# Reading a nanobody interface, mutation by mutation

The target is a bacterial WD40-like beta-propeller repeat protein, possibly a single domain of it: MKKQNSKENESITIDNPYLGQKPPGSTPEVFAPGMVSTEHRDLSGFFTPDMKEFYFTRKDLETGKWSLIVFKYENSQWQKSVVGPRVGRPIIAPDGKTMHLGRDYMKRTNTGWSEVKSLGPMFNREDWGIMRLSSSTKGTYVFDDYKSNDVIRISTLKNGKREEPRLLGKEINTGKYTAHPFIAPDESYLIWDSERDGGYGKSDLYISFRQNDGSWGAAINMGDKINTTFGESGGYVTPDGKYLFYNSGDLENKDIFWVDAQVIENLKHK

The starting nanobody is: QVQLVESGGGLVQAGGSLRLSCAASGSILNDNDVGWYRQAPGKQRELVAAILVFGDKDYADSVKGRFTLSRDNAKNTVYLQMNSLKPEDTAVYYCNVLYKSNYWGQGTQVTVSS

Modelled complex:
């Protein structure tokens, strides 16, 4: 008898997880060549919390159109379909019931996803350009704003009420092209991309760990195994906590990469 | 047939600035990723800056920190602000929708004197 007690704490197990791909170690690899990474431009991959759906965005290089694509695990097979046109830079909330689409969102329904809905006037402002909005389990939002010279803002819930967004501090908002934040579900860390002095190329992935006093710690470059002379963007950690996903490459040849999330623990312990 | 019109080039002293404009009829610039390319005499056309329809921007290493893209959707126009110009930036500059386009406009000449 295996040790997992399925009566109270059911874990989700599938026979060929991660689209049947062999997981990487500490050296990043292109994710799912031929399935996800193709001659088209394939970006922004994420899993639902049950690990049974993988979403990503594709620009068809023959038509120029961006689509949201899903692989769903059904009958021990990963089945591909098109969800619809791409909106913003999509990412799923920790509960799996909201897909964030920048300043917009979709809600999970019995048959798929709702129509695209606005987050309303607090976020849907003409003077802000939100590409990615990421959320924690507590309902904290972190999001970028390319129209304000590339900054990241945060909005918390306090007593069930959405706080007005505010700029994050200089630990985060230093450098150029600051964008694409990912907040850990438990808020223990924040990942983003930026071009900073001392980096490895264009944009690099950076991480900041939440401090005991609730502040964000110093920005840490995620290292030269992940960050290359190309641009790295859109860091994301799978809901099972095991893999870091991100985009890497030049503007014409970007792909989705993945690597063991052990890098995060290593950087936390210095 | 879609027409993309580049403008704003000229002769400028090294260290100077120019702002290039890319305009088109209809909504094609608003609906697509747009790139700025340049072609110096005797060289191939190279992508130097791109702005995606979703707001992401990227730049060639040779121009990063000096060139800035922006998009004005109300005017259906994309701009390339070029600061701290160097003689190496001398080229004809073209805009186009990104990838798989066979159409090119006349371009706009940028000449940077030392």
């Amino acid at each position: 008898m295996k040790k997992q007690n399925s009566k109270e704490n059911e874990s989700i197990t599938i026979d060929n997880p991660y689209l049947g791909q062999k997981p990487p170690g500490s050296t990043p690899e292109v994710f799912a060549p031929g399935m996800v990474s193709t001659e088209h431009r394939d970006l922004s991959g994420f899993f639902t919390p049950d690990m049974k759906e993988f979403y990503f965005t594709r620009k068809d290089l023959e038509t120029g159109k961006w689509s949201l694509i899903v692989f769903k695990y059904e009958n021990s097979q990963w089945q591909k379909s098109v969800v619809g046109p791409r909106v913003g830079r999509p990412i799923i909330a920790p509960d799996g019931k909201t897909m964030h689409l920048g300043r917009d969102y979709m809600k999970r329904t019995n048959t798929g996803w709702s129509e695209v809905k606005s987050l309303g006037p607090m976020f849907n402002r003409e003077d802000w350009g939100i590409m990615r909005l990421s959320s924690s389990t507590k309902g904290t939002y972190v999001f970028d704003d390319y129209k304000s010279n590339d900054v990241i803002r945060i909005s918390t819930l306090k007593n069930g009420k959405r706080e007005e967004p505010r700029l994050l501090g200089k630990e985060i908002n230093t450098g150029k092209y600051t964008a694409h934040p990912f907040i850990a579900p438990d808020e223990s860390y924040l990942i983003w991309d930026s071009e900073r002095d001392g980096g490895y190329g264009k944009s690099d992935l950076y991480i900041s760990f939440r401090q005991n006093d609730g502040s964000w710690g110093a920005a840490i470059n995620m290292g030269d195994k992940i960050n290359t002379t190309f641009g790295e963007s859109g860091g994301y950690v799978t809901p099972d906590g095991k893999y870091l996903f991100y985009n890497s490459g030049d503007l014409e040849n970007k792909d989705i990469f993945w690597v063991d999330a052990q890098v995060i623990e290593n950087l936390k312990h210095k | 047939q879609v027409q993309l019109v580049e403008s704003g080039g000229g002769l400028v002293q090294a260290g100077g600035s120019l702002r290039l404009s890319c305009a088109a009829s209809g909504s094609i610039l608003n609906d697509n990723d747009v790139g700025w390319y340049r072609q110096a005499p005797g060289k191939q056309r190279e992508l130097v800056a791109a702005i995606l329809v979703f707001g992401d921007k990227d730049y060639a290493d040779s121009v990063k920190g000096r060139f800035t893209l922006s998009r004005d959707n109300a005017k259906n126009t994309v701009y390339l602000q070029m600061n701290s110009l160097k003689p190496e930036d001398t080229a004809v500059y073209y805009c186009n929708v990104l990838y798989k386009s066979n159409y090119w406009g006349q371009g706009t000449q940028v000449t940077v004197s030392s």

The target site mixes basic residues (Arg41, Lys59, Arg86, Lys202), acidic ones (Glu62, Asp150, Glu195) and hydrophobic surfaces (Trp66, Met131, Tyr146, Leu251). Every structure and binding effect here is a computational prediction, not an experimental measurement.

Numbering runs sequentially along each chain, without an antibody scheme. Mutations are always in the binder, and each variant is compared with the baseline, the best design so far.

## 1. Position 57

CDR2's Lys57 only grazes the target's Tyr146 and Asp150. What does arginine in its place do?

Predicted affinity rises, and this variant becomes the baseline. Arg57 forms a salt bridge with Asp150, probably because its broad guanidinium group reaches the carboxylate more readily.

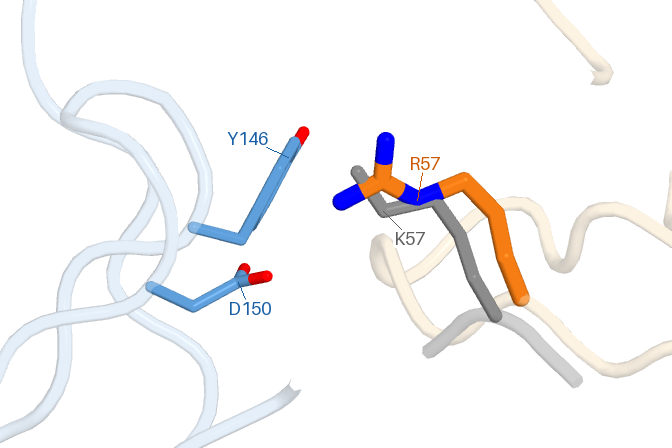
Arginine in place of Lys57 near target Tyr146 and Asp150, with the old side chain gray, the new orange and the target blue. Dashes in these pictures mark polar contacts in a single prediction; the description keeps to bonds found in a majority of the models.

## 2. Positions 52, 54 and 55

In CDR2, Phe54 rests against target Trp66, Arg86 and Gly88, while Leu52 brushes Arg41 and Gly55 brushes Met131 and Tyr146. What about isoleucine in place of Leu52, leucine in place of Phe54 and asparagine in place of Gly55?

The combination is predicted to be severely damaging, with no reliable bound arrangement. Losing the ring or the glycine's flexibility could matter, but the three effects cannot be separated.

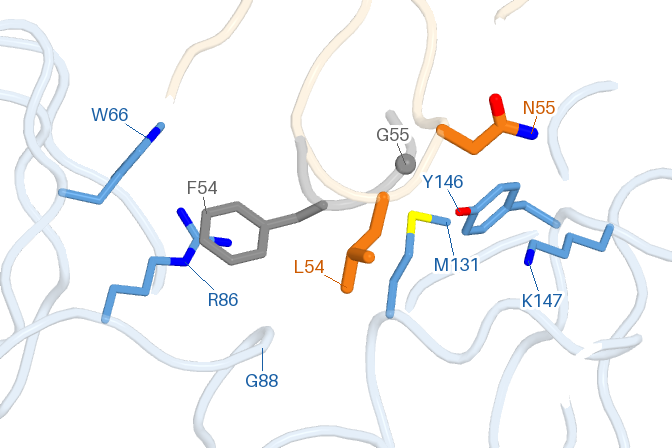
Leu54 and Asn55 laid onto the earlier pose, near target Trp66, Arg86, Met131 and Tyr146.

## 3. Position 98

CDR3's Leu98 makes a backbone hydrogen bond with target Lys59. How does phenylalanine fare in its place?

Predicted affinity falls sharply, and no convincing complex emerges. The larger ring may not fit this baseline's arrangement.

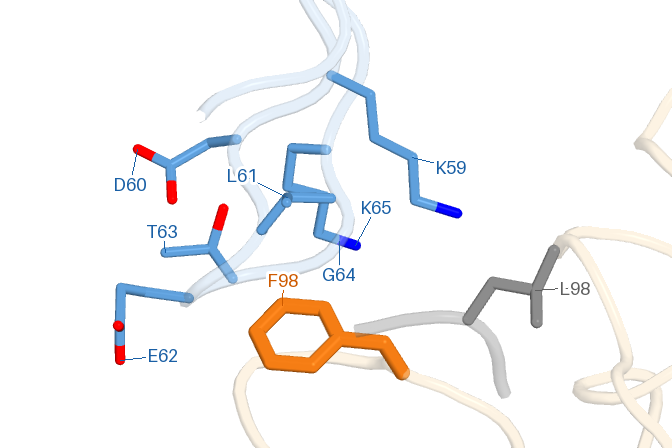
Phenylalanine in place of Leu98, laid onto the earlier pose beside target residues Lys59 to Lys65.

## 4. Positions 32, 33 and 100

In CDR1, Asn32 skims target Gly64, and Asp33 forms a salt bridge with Lys59 and a hydrogen bond with Trp66. CDR3's Lys100 bonds to target Leu61 backbone to backbone and pairs with Glu62. What follows from threonine in place of Asn32, tyrosine in place of Asp33 and tryptophan in place of Lys100?

This is a much poorer predicted binder, without a dependable pose. Removing two charge pairs together is a plausible cause.

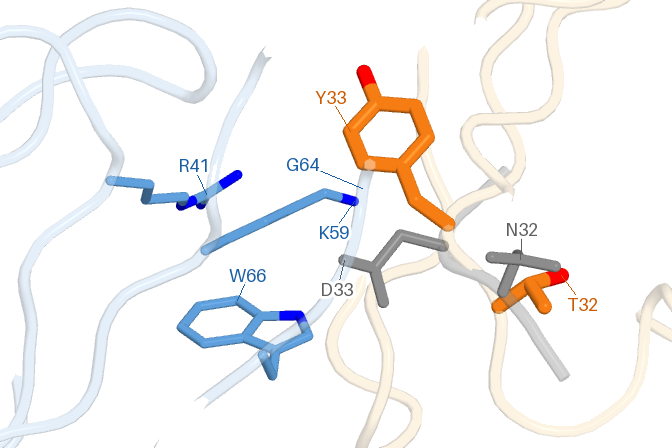
Thr32 and Tyr33 laid onto the earlier pose, near target Arg41, Lys59, Gly64 and Trp66.

## 5. Positions 33, 52 and 59

Binder Asp33 holds target Lys59 and Trp66, binder Leu52 lightly meets Arg41, and binder Tyr59 makes a backbone hydrogen bond with Lys202. Suppose we put leucine in place of Asp33, valine in place of Leu52 and arginine in place of Tyr59?

The set is computed to be strongly unfavorable, and its placement is uncertain. The missing Asp33 carboxylate is again a suspect, though not isolated.

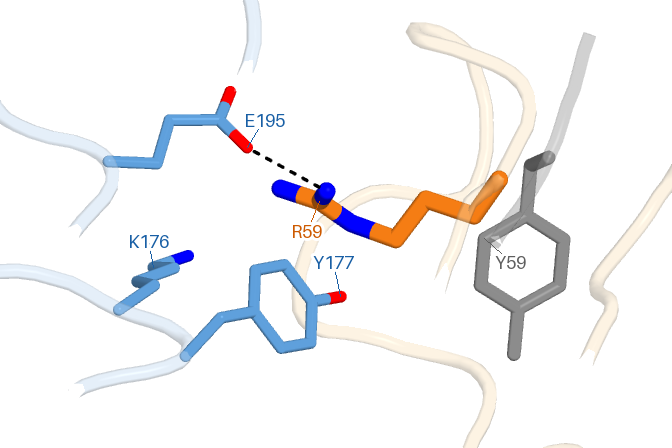
Arginine in place of binder Tyr59, with target Lys176, Tyr177 and Glu195.

## 6. Position 53

CDR2's Val53 has no lasting contact with the target. Does proline in its place matter?

It is predicted to be highly deleterious, leaving no trustworthy pose. Contacts do not explain this; proline may restrict the loop in a way that this baseline cannot accommodate.

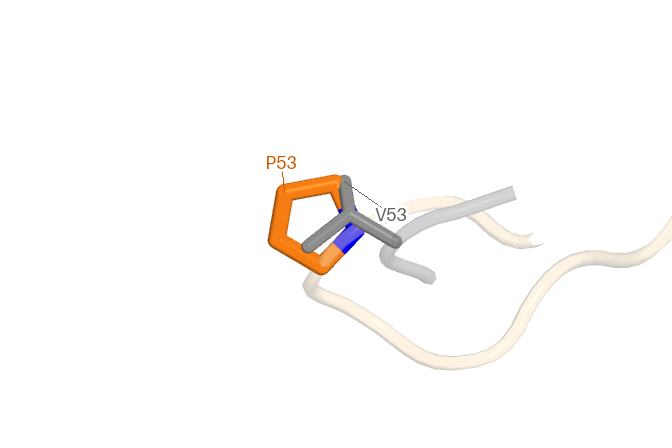
Proline in place of Val53, with no target residue near enough to draw.

## 7. Position 33

What does glutamate in place of Asp33, the partner of target Lys59 and Trp66, do?

Predicted affinity falls steeply, and the complex cannot be placed with confidence. The charge is unchanged, so the extra methylene probably spoils a precise bonding geometry.

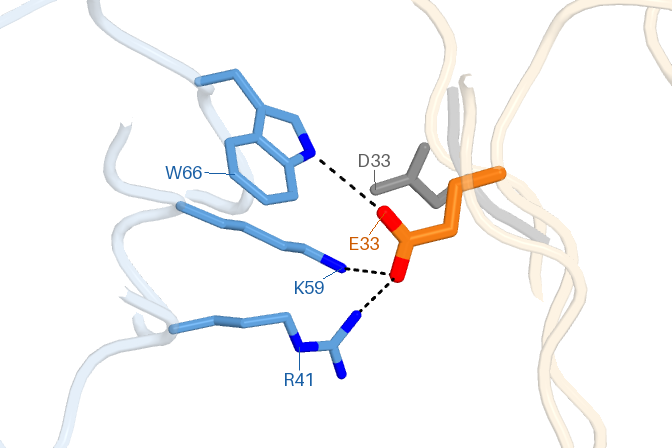
Glutamate in place of Asp33, with target Arg41, Lys59 and Trp66.

## 8. Positions 52, 58 and 99

Binder Leu52 grazes target Arg41, Asp58 lies against Leu251, and Tyr99 against Leu61, Thr63 and Gly64. What happens with glutamate in place of both Leu52 and Asp58, and serine in place of Tyr99?

The trio is predicted to be advantageous and enters the baseline. Glu52 contacts target Trp66 and pairs with Arg86, Glu58 keeps Leu251 and pairs with Lys254, and Ser99 makes only glancing contact.

Binder Asp56 also gains a salt bridge to Arg86, while Phe54 leaves Trp66. Matching the site's positive charges likely helps, though no single mutation can take the credit.

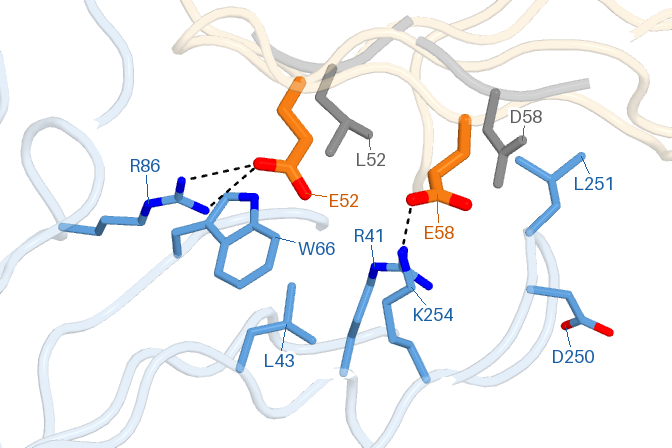
Glu52 and Glu58 with target Arg41, Trp66, Arg86, Leu251 and Lys254.

## 9. Position 57

Binder Arg57 now lies against target Tyr146 and pairs with Asp150. How does tyrosine in its place compare?

It is computed to be very unfavorable, with no credible pose. A ring might pack against Tyr146, but it cannot supply the positive charge that Asp150 appears to need.

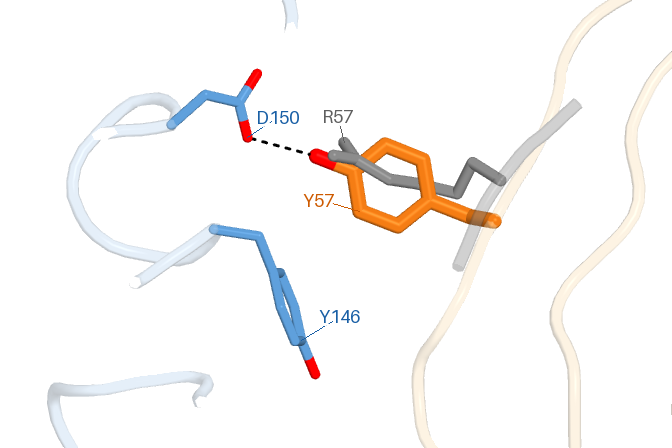
Tyrosine in place of Arg57, with target Tyr146 and Asp150.

## 10. Positions 31, 33 and 98

Binder Asp31 brushes target Lys65, Asp33 grips Lys59 and Trp66, and Leu98's backbone bonds to Lys59. What of valine in place of Asp31, histidine in place of Asp33 and arginine in place of Leu98?

The result is a far poorer predicted binder with no settled placement. Removing acids and adding a positive charge near Lys59 may upset the electrostatics.

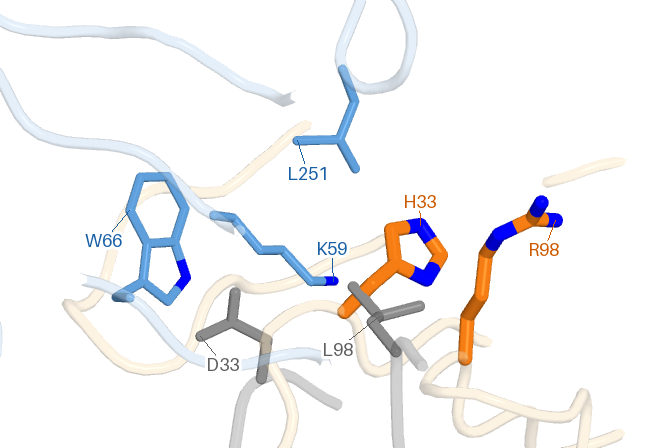
His33 and Arg98 with target Lys59, Trp66 and Leu251.

## 11. Positions 53, 98 and 99

Binder Val53 has no stable partner, Leu98 bonds to target Lys59, and Ser99 skims Leu61 through Gly64. What do proline in place of Val53, phenylalanine in place of Leu98 and tyrosine in place of Ser99 do together?

They are predicted to be beneficial and are carried forward. Pro53 settles against target Trp66, Phe98 covers Glu62, Thr63 and Gly64, and Tyr99 grazes Thr63. Framework Arg71 gains a backbone hydrogen bond to target Lys147, while binder Lys100 loses Glu62.

Pro53 and Phe98 were each predicted to be damaging alone, even with Tyr99 present. They may need each other, or the glutamates at 52 and 58, to fit.

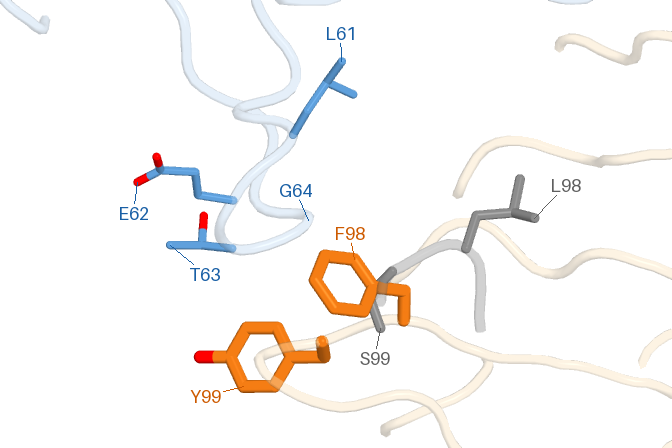
Phe98 and Tyr99 by target Leu61 through Gly64, with the old binder laid onto the new pose.

## 12. Position 31

Binder Asp31 now has no persistent target contact. What would isoleucine in its place change?

The mutation is computed to be favorable and joins the baseline. Ile31 finds no steady partner either, and binder Ile51 and Asp61 lose contacts with target Tyr146 and Lys202, respectively. The contacts leave this gain unexplained.

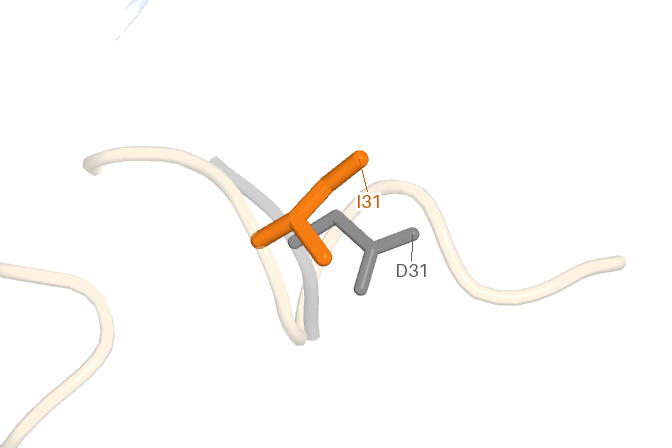
Isoleucine in place of Asp31, with no target residue within drawing range.

## 13. Position 99

In this baseline, binder Tyr99 leans on target Lys65. What about leucine in its place?

Predicted affinity falls substantially. Leu99 contacts target Leu61 instead, binder Phe98 loses Glu62, and Arg71 loses its backbone hydrogen bonds with Tyr146 and Lys147. Such distant losses suggest that the whole binder shifts.

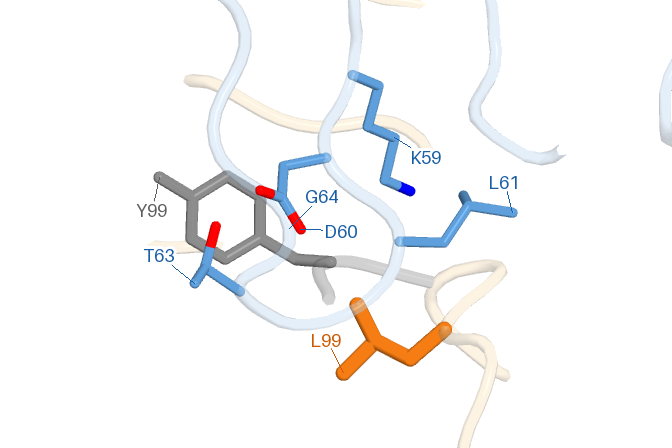
Leucine in place of Tyr99 near target Lys59, Leu61 and Thr63, with the old binder laid onto the new pose.

## 14. Positions 31, 58 and 98

Binder Ile31 has no regular partner, Glu58 touches target Leu251, and Phe98 spans Glu62 to Gly64. What happens with aspartate in place of both Ile31 and Glu58, and leucine in place of Phe98?

These reversions are predicted to be strongly deleterious. Asp58 pairs with target Lys202 and Lys254, but Leu98 merely brushes Lys59, and the backbone bonds of binder Arg71 and Lys100 disappear. The added salt bridges apparently cannot offset the combined losses.

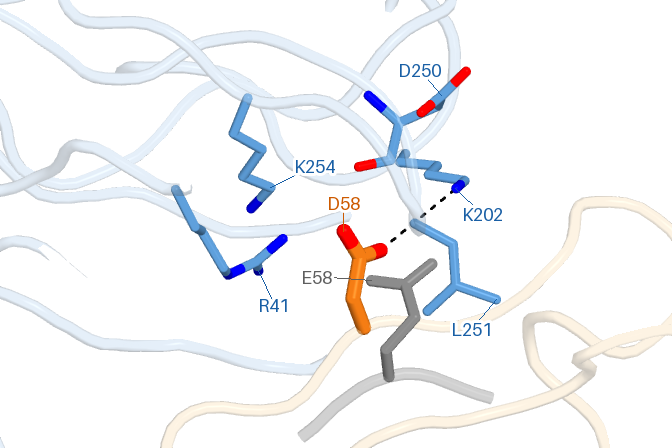
Aspartate in place of Glu58, with target Lys202, Leu251 and Lys254.

## 15. Positions 50, 54 and 99

Binder Ala50 makes no consistent contact, Phe54 covers target Arg86, Val87 and Gly88, and Tyr99 meets Lys65. How do proline in place of Ala50, histidine in place of Phe54 and leucine in place of Tyr99 fare?

This is a markedly poorer predicted binder. Pro50 reaches target Leu251, and His54 gives up Arg86 but hydrogen-bonds to Gly88's backbone. Leu99 moves to Leu61, and binder Arg71 again loses its bonds. The pattern echoes variant 13, so Leu99 may be enough to explain it.

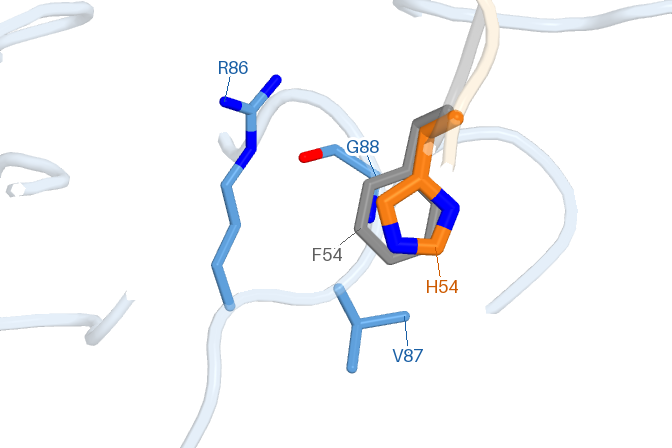
Histidine in place of Phe54, with target Arg86, Val87 and Gly88.

## What this target wants

Variant 12 is the best overall, a far better predicted binder than the start, with a confidently modelled interface: QVQLVESGGGLVQAGGSLRLSCAASGSILNINDVGWYRQAPGKQRELVAAIEPFGDREYADSVKGRFTLSRDNAKNTVYLQMNSLKPEDTAVYYCNVFYKSNYWGQGTQVTVSS

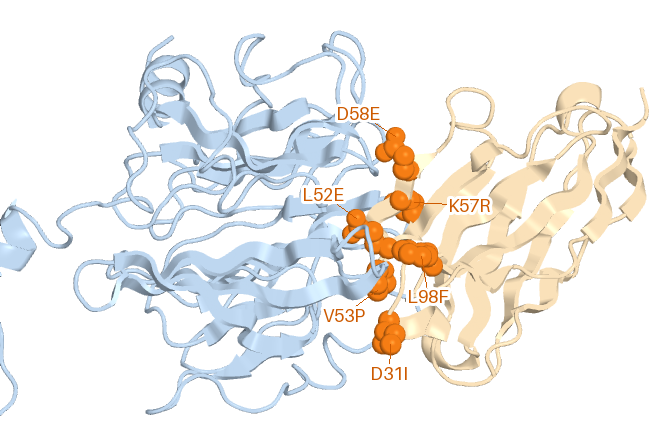
The final complex, with the target pale blue, the binder pale orange and side chains that differ from the start as orange spheres.

The predictions favor well-placed charges on the binder: aspartate at 33 for target Lys59 and Trp66, arginine at 57 for Asp150, and glutamate at 52 for Arg41 and Arg86. Binder Asp56 and Lys64 add salt bridges to target Arg89 and Glu195, and Arg71 adds backbone bonds to Tyr146 and Lys147.

Packing comes from binder Pro53 on target Trp66, Phe54 on Arg86 through Gly88, Glu58 on Leu251, Phe98 on Glu62 through Gly64, and Tyr99 on Lys65. Isoleucine is favored over aspartate at 31, for no visible reason.

The predictions argue against replacing Asp33, even with glutamate, and against tyrosine at 57 or leucine at 99. They support Pro53 and Phe98 only as a pair, in a design that also carries Glu52 and Glu58.